User: The target is the IS1595 family transposase ISCaje6 from Bacillus altitudinis.

Target sequence: MKKGTYFFIIILMLFSLAGCRADDRVNNAKVTIGKSQKFSEEEIKDAIECTKEKFEIFDGCTLTDIRYDEEKSNKLTQSYLEYGGGYEAGNTADNVVVLMSNFEVDSSGGDGSLEPNSTYTDWQWDLVKNIKTGKWEVVDWGY

Starting minibinder sequence: MSLEEEKKELLRELYGIGKKFISGRDGLEEAKKKLRKVAKKYREYMEKSGDKDTELDKRIEAAIEGRTSPGMKVLWKFVLALI

Structure prediction before any mutation:
């Protein structure tokens, strides 16, 4: 009886299809992690993965580049804290990171609010780290 | 409040309008309505304070003229870059 062989092949094909569809929009992005005096490389990698997960709601978009640059992150962190409600929410510079990214938009224009067949550059992702759990959360995005 | 604090409150309002629009939480016409109000307040602030730097005002006026959501998001990028 060769049912086990067919089951294994079907699982591989289904896994490949699901992985390709879900993963293709984020997994080919160029990742650049600059030096940090604030966070470990592992912490920054975790923030990047958190952002890739959030990017799934950007239907019709493909992430091409995601970057940590500490000087830019520090500046934009201050904007979030001072102007974006970050201080009021109890955050400080110690638990905030801002990642930069580029993404492409297909012919659908995403949800209709993005330019079809275009590239968005220097798109920002504001993340807050839960101090007790060490987990990041995306709290805002855009420019 | 002081002129310094008045400016900070205007920048917070402007930042919030831009972020809500860019993230899709506000639509094009609602964002433009809010932006026109803050632009008026910012011009009044400039007259009171004697602030001669008009670059932010110029970029706000350009963003108000945005005709589509994608176009206005690009114009907002340049506004927020000064904050």

Reply: All structures and outcomes here are computed predictions, and none has been confirmed by experiment.

User: What does Lys77→Phe + Leu80→Asp do to the binder?

Reply: The pair is predicted to be very harmful, leaving no reliable binding pose. In the starting design, both helix 4 residues rest against the target's Tyr143, and Lys77 also hydrogen-bonds to its Thr121. Phenylalanine cannot make those bonds and aspartate puts a charge beside an aromatic ring, so either could be responsible. The starting design remains the template, the best so far, on which each variant is built.

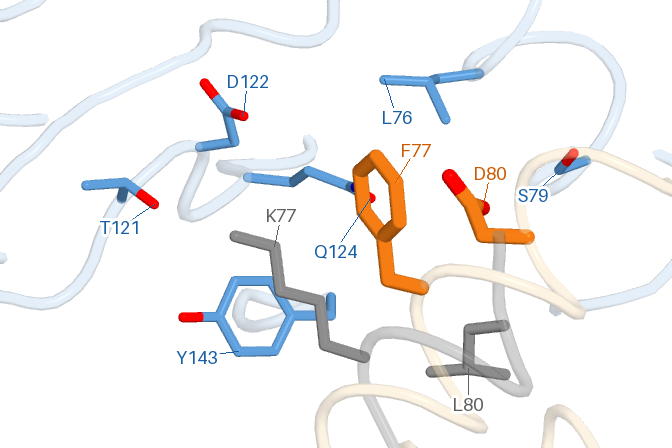
Lys77→Phe + Leu80→Asp laid onto the earlier pose near the target's Thr121 and Tyr143, with old side chains gray, new ones orange and target residues blue. Only one of the repeated predictions is pictured each time, with dashes for its possible hydrogen bonds; the text follows the consensus of the predictions, so the two can differ.

User: And Ile22→Lys + Arg25→Asn?

Reply: This variant is expected to reduce affinity sharply, with no dependable pose. Ile22 in helix 1 packs against the target's Trp123, Gly142 and Tyr143, while Arg25 in the following loop forms a salt bridge with its Asp140. One swap adds charge to a largely nonpolar contact and the other removes a charge pair.

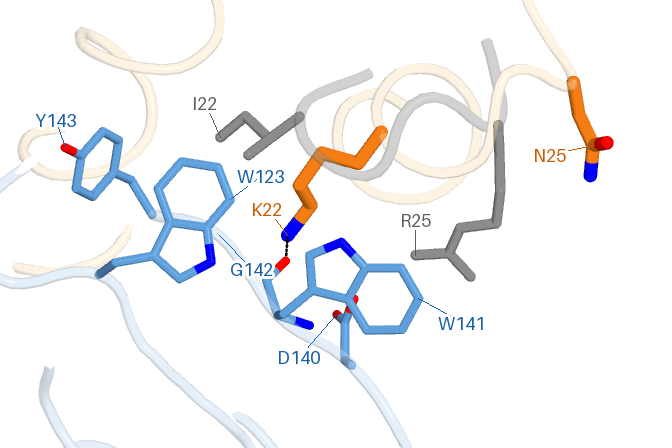
Ile22→Lys + Arg25→Asn beside the target's Trp123, Asp140 and Tyr143.

User: What about Lys73→Gln + Leu80→Ile?

Reply: Together they are predicted to be strongly harmful, and the binder's placement becomes uncertain. Lys73 in helix 4 hydrogen-bonds to the target's Ser113, which the shorter glutamine may not reach. Isoleucine branches closer to the backbone than leucine and may fit the target's Tyr143 differently. The two effects cannot be separated.

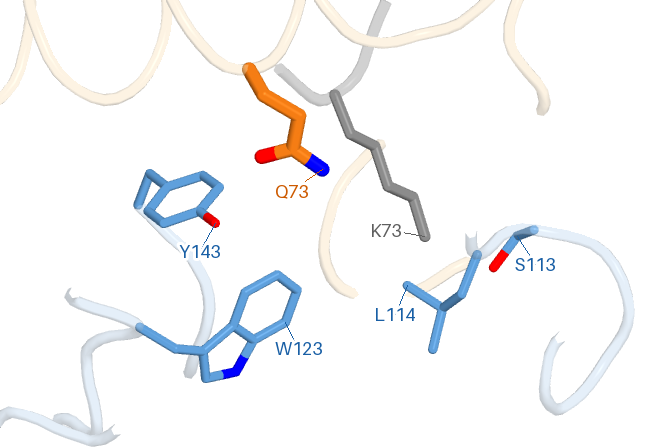
Lys73→Gln laid onto the earlier pose near the target's Ser113 and Leu114.

User: How does Leu11→Arg fare?

Reply: A large loss of affinity is expected, with no credible complex. Leu11 in helix 1 lies against the target's Tyr83, and a long, charged side chain probably replaces that compact hydrophobic contact poorly.

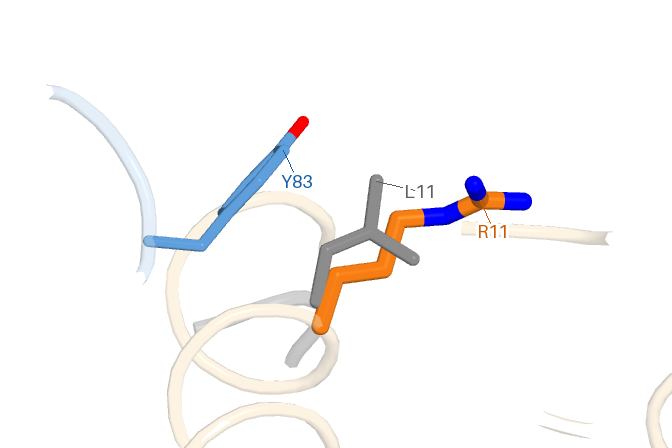
Leu11→Arg next to the target's Tyr83.

User: What happens with Arg25→Met?

Reply: It is predicted to be very harmful, and no clear pose emerges. Methionine keeps much of arginine's length but cannot form the salt bridge with the target's Asp140, suggesting that the charged tip matters.

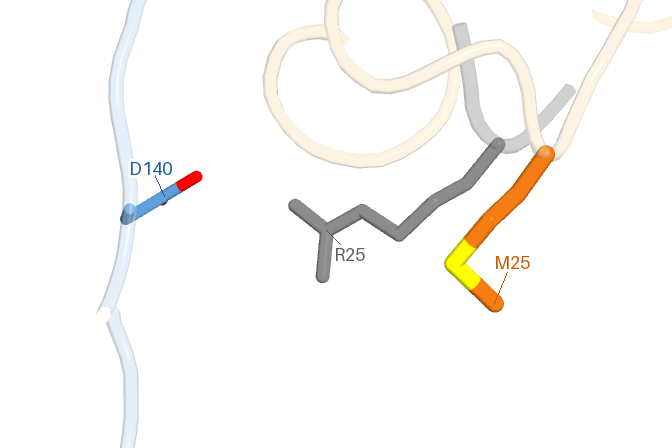
Arg25→Met next to the target's Asp140.

User: And Lys8→Tyr?

Reply: This swap is expected to reduce affinity greatly, leaving the pose unresolved. Lys8 in helix 1 only grazes the target's Glu82 and Tyr83, so its contacts hardly explain the result. Losing a positive charge near the glutamate, or adding bulk, may contribute.

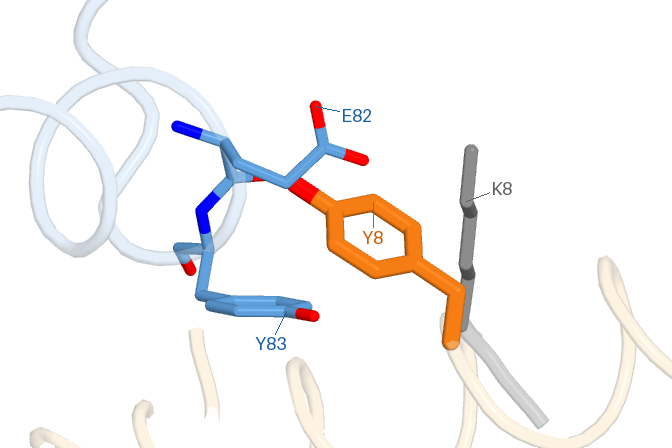
Lys8→Tyr laid onto the earlier pose beside the target's Glu82 and Tyr83.

User: What does Leu11→Glu do?

Reply: It is predicted to be harmful, though less so than arginine. Glutamate hydrogen-bonds to the target's Tyr83 where leucine packs against it, and the binder's Ile83 also loses its contact with that ring. The new bond apparently does not repay the lost packing.

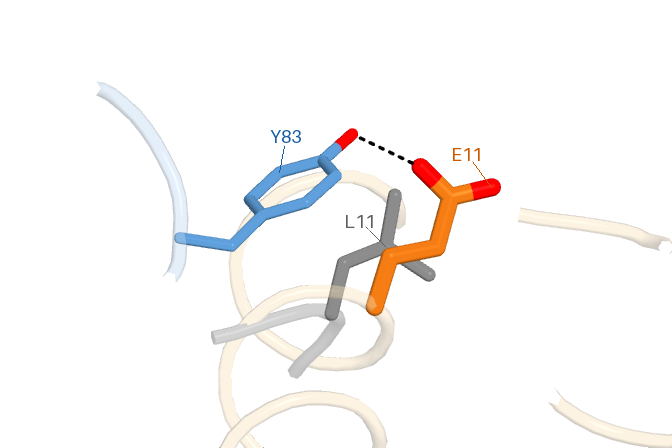
Leu11→Glu beside the target's Tyr83.

User: What about Lys77→Phe alone?

Reply: Affinity is expected to fall steeply. Phenylalanine still touches the target's Tyr143, but the hydrogen bonds to the side chain and backbone of its Thr121 disappear. Those polar links seem important to this template, and the swap is damaging even without Leu80→Asp.

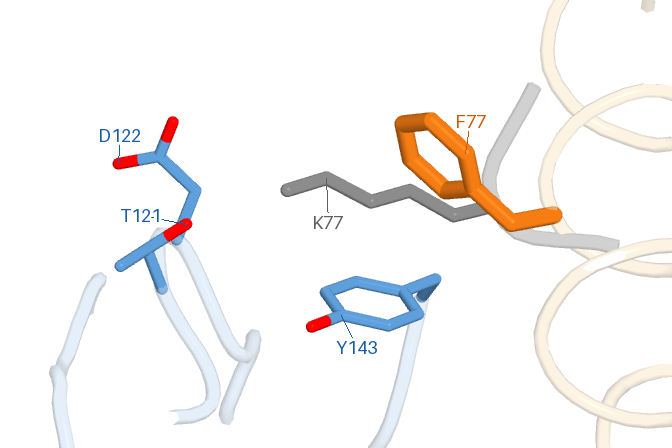
Lys77→Phe near the target's Thr121, Asp122 and Tyr143.

User: And Lys19→Ile?

Reply: The prediction is a strongly harmful effect, with no trustworthy pose. Lys19 in helix 1 forms a salt bridge with the target's Asp126 and lies against its Asp140. A short hydrophobic side chain probably leaves this acidic patch without a partner.

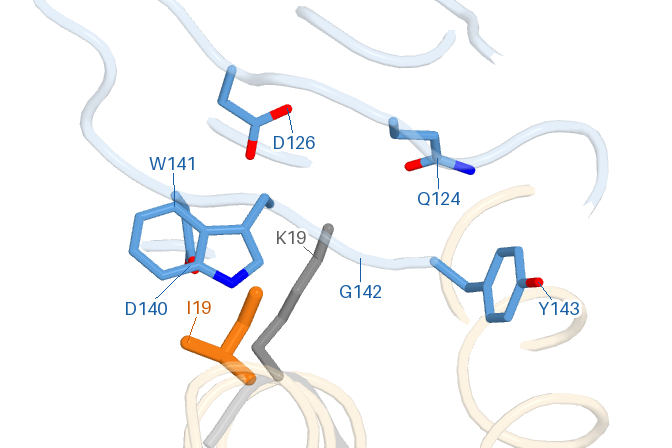
Lys19→Ile laid onto the earlier pose near the target's Gln124, Asp126 and Asp140.

User: How does Arg25→Ala turn out?

Reply: It is expected to reduce affinity markedly, and the binder finds no settled position. Like methionine, alanine cannot pair with the target's Asp140, which again points to the salt bridge.

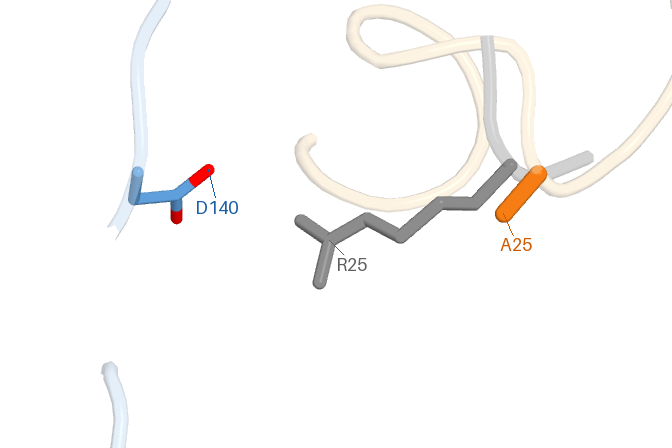
Arg25→Ala near the target's Asp140.

User: And Arg12→Ala?

Reply: This one is predicted to be harmful. Arg12 in helix 1 makes a salt bridge and a backbone hydrogen bond with the target's Glu82, and packs against its Tyr83. Alanine keeps only the tyrosine contact, so the missing polar links are the likely cost.

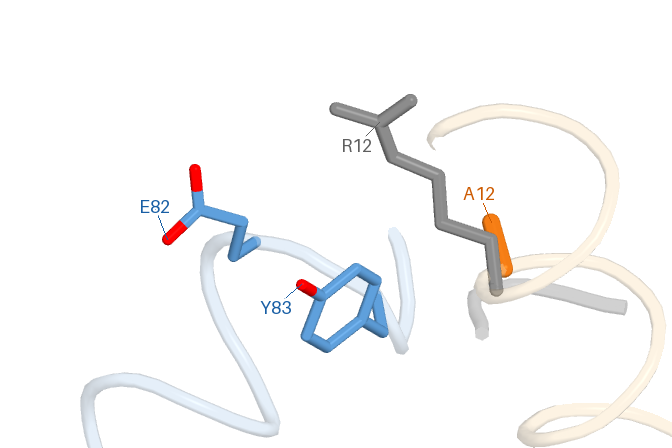
Arg12→Ala beside the target's Glu82 and Tyr83.

User: What comes of Leu11→Met + Lys19→Glu?

Reply: The combination is predicted to be severely harmful, with no reliable pose. Methionine keeps a hydrophobic group available for the target's Tyr83, whereas glutamate brings negative charge toward its Asp126 and Asp140. Repulsion is a plausible cause, but neither swap is tested alone.

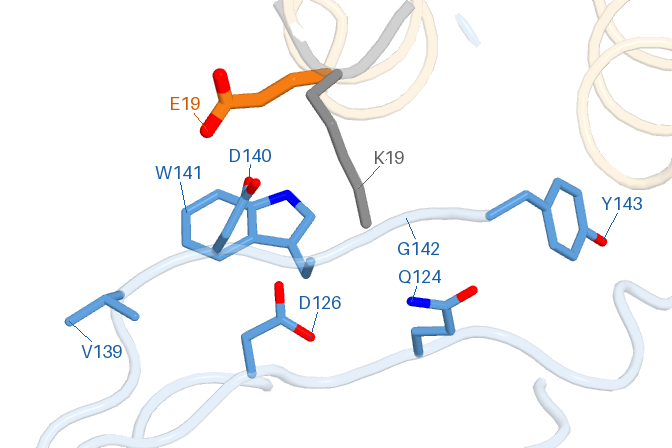
Lys19→Glu near the target's Gln124, Asp126 and Asp140.

User: And Lys8→Arg + Lys77→Leu?

Reply: A major drop in affinity is expected. Neither new residue holds a steady contact, so position 77 loses the target's Thr121 and Tyr143. The binder's Pro70 also leaves the target's Ser113 and Leu114, and its Lys73 loses a hydrogen bond to Ser113. Helix 4 seems to loosen, although Arg8 may share the blame.

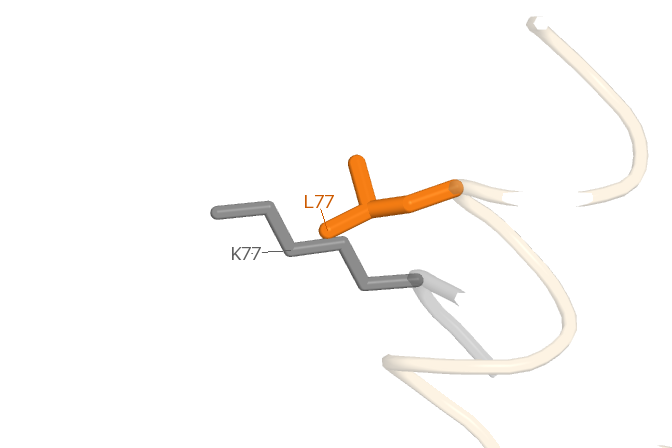
Lys77→Leu with the old binder laid onto the new pose and no target residue near enough to draw.

User: What does Tyr15→Gln do?

Reply: It is predicted to be very harmful, leaving no convincing pose. Tyr15 in helix 1 spreads across the target's Ser79, Tyr83 and Gly84. A narrower, flexible glutamine probably cannot cover that helical surface as the ring does.

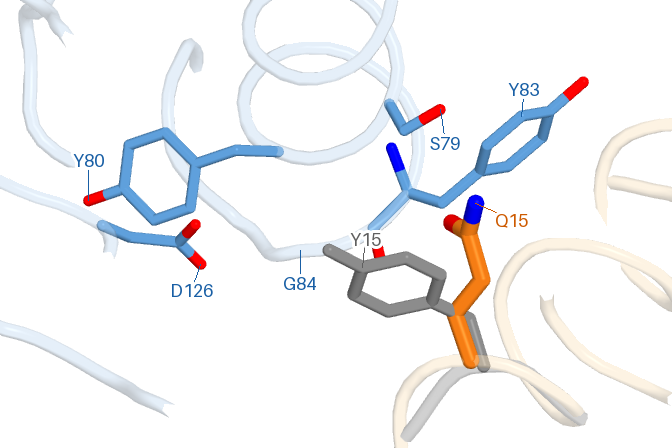
Tyr15→Gln laid onto the earlier pose against the target's Ser79, Tyr83 and Gly84.

User: What about Arg12→Lys + Pro70→Ala?

Reply: This pair is expected to enhance affinity and becomes the template. Lys12 still packs against the target's Tyr83, but its salt bridge is with Glu88 instead of Glu82. The binder's Lys8 now pairs with Glu82 and touches Tyr83. Ala70 in helix 4 gives up proline's contacts with the target's Ser113, Leu114 and Glu115.

There are other apparent costs. The binder's Glu9 comes close to the like-charged Glu88 of the target, Ile22 loses the target's Trp123 and Gly142, and Lys73 loses a hydrogen bond to its Ser113. Engaging both target glutamates may outweigh these, but neither swap can be credited alone.

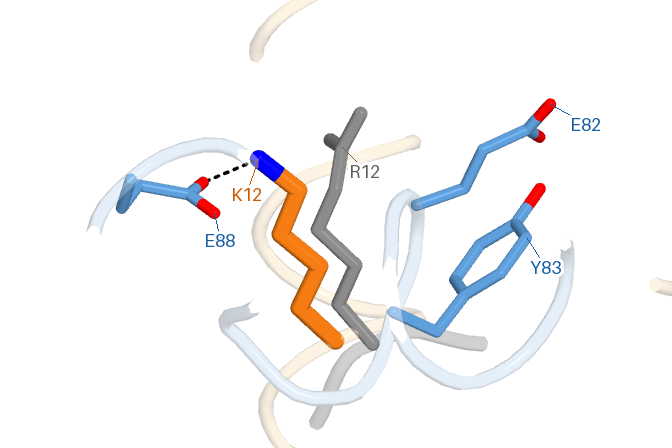
Arg12→Lys beside the target's Glu82, Tyr83 and Glu88.

User: And Ile83→Asn?

Reply: On the new template it is predicted to be strongly harmful, with no dependable pose. Ile83, the binder's last residue, packs against the target's Tyr83. A polar amide probably weakens the hydrophobic cluster around that ring.

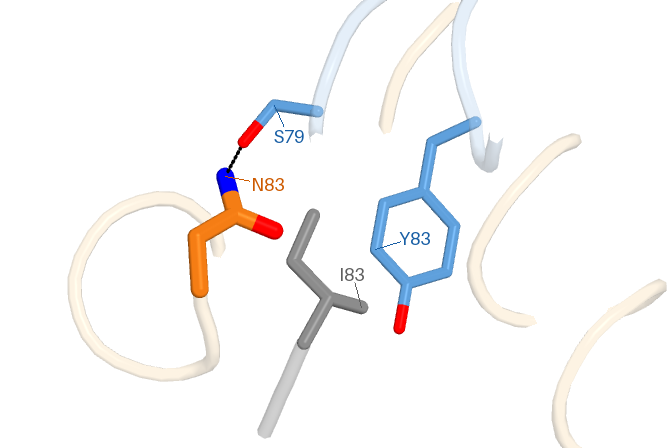
The binder's Ile83→Asn near the target's Ser79 and Tyr83.

User: How does Leu11→Phe fare?

Reply: It is predicted to be helpful and is carried into the template. Like leucine, phenylalanine packs against the target's Tyr83, so no new partner explains the gain. Its broad ring may simply fit better, consistent with the poor results for both charged replacements.

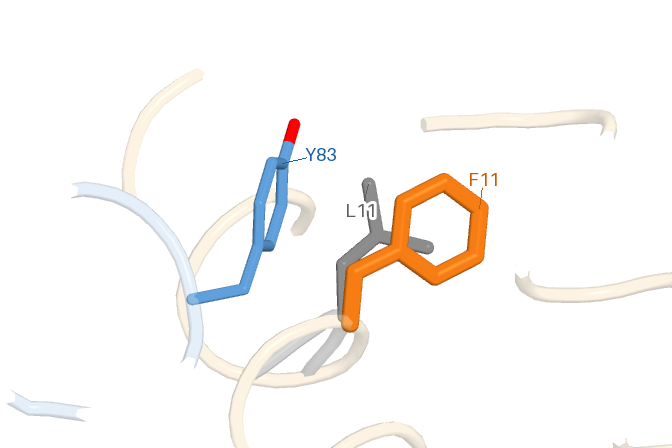
Leu11→Phe against the target's Tyr83.

User: What happens with Arg25→Lys?

Reply: It is expected to reduce affinity greatly. In this template, Arg25 pairs with the target's Asp140, packs against Trp141 and hydrogen-bonds to that tryptophan's backbone. Lysine sustains none of this. The binder's Lys8 also loses the target's Glu82 and Tyr83, and new contacts by its Lys19, Ile22 and Ala70 do not compensate. Charge alone seems insufficient, so arginine's reach and flat, multi-donor tip probably matter too.

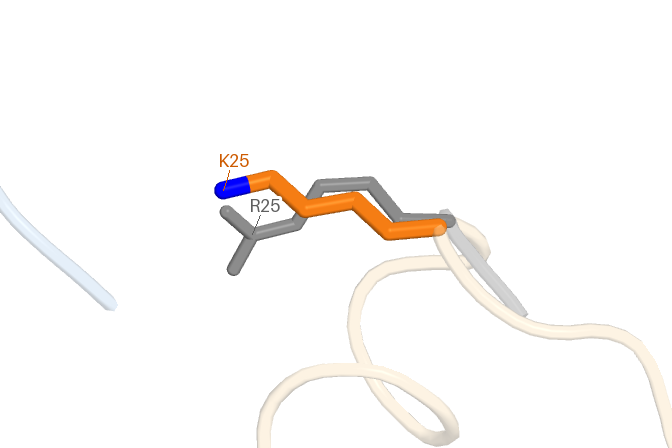
Arg25→Lys with the old binder laid onto the new pose and no target residue near enough to draw.

User: And Ile22→Thr?

Reply: This swap is expected to enhance affinity and joins the template. Threonine keeps isoleucine's packing against the target's Tyr143 and adds a hydrogen bond to its backbone. The binder's Lys19 also gains a hydrogen bond to the target's Gln124 while leaving Asp140. A small branched side chain with a hydroxyl seems to suit this spot at the target's chain end.

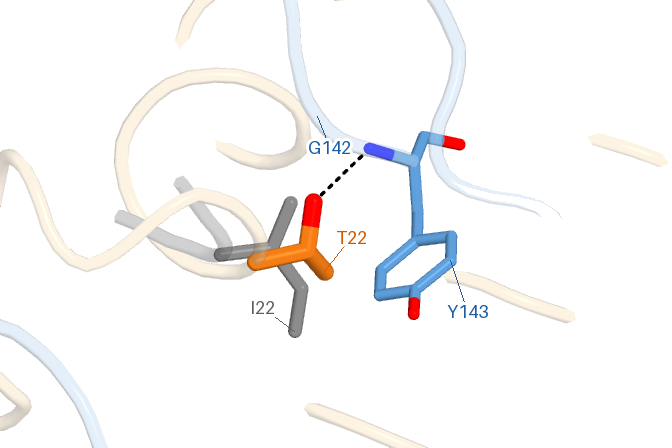
Ile22→Thr beside the target's Gly142 and Tyr143.

User: Which design is best overall, and what does this target want?

Reply: The best carries Leu11→Phe + Arg12→Lys + Ile22→Thr + Pro70→Ala. It is predicted to bind far better than the starting design, with a confidently modelled interface.

Final sequence: MSLEEEKKELFKELYGIGKKFTSGRDGLEEAKKKLRKVAKKYREYMEKSGDKDTELDKRIEAAIEGRTSAGMKVLWKFVLALI

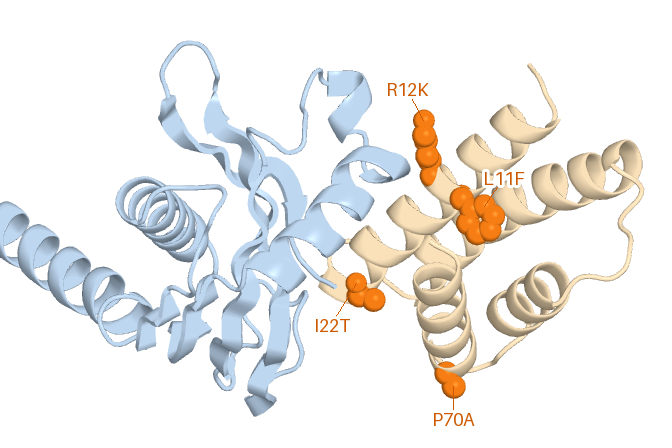
The final complex, with the target pale blue, the binder pale orange and the side chains that differ from the start as orange spheres.

The predictions favor surrounding the target's Tyr83 with aromatic and hydrophobic side chains, here the binder's Phe11, Tyr15 and Ile83, while Lys8 and Lys12 pair with the target's Glu82 and Glu88. Around the target's chain end, they favor Arg25 for Asp140 and Trp141, Lys19 for the polar patch by Gln124, and Thr22 for Tyr143. The binder's Ser23 packs against the target's Trp123 and Trp141, and its Trp76 packs against and hydrogen-bonds to Tyr143, though neither position is varied.

The predictions argue against charge at binder position 11, glutamine at 15, asparagine at 83, and swaps that remove the positive charge at 8, 12 or 19. Phenylalanine at 77 is also unfavorable in the starting design, although Lys77 is not among the final contacts. At position 25, every replacement tried is disfavored, even lysine.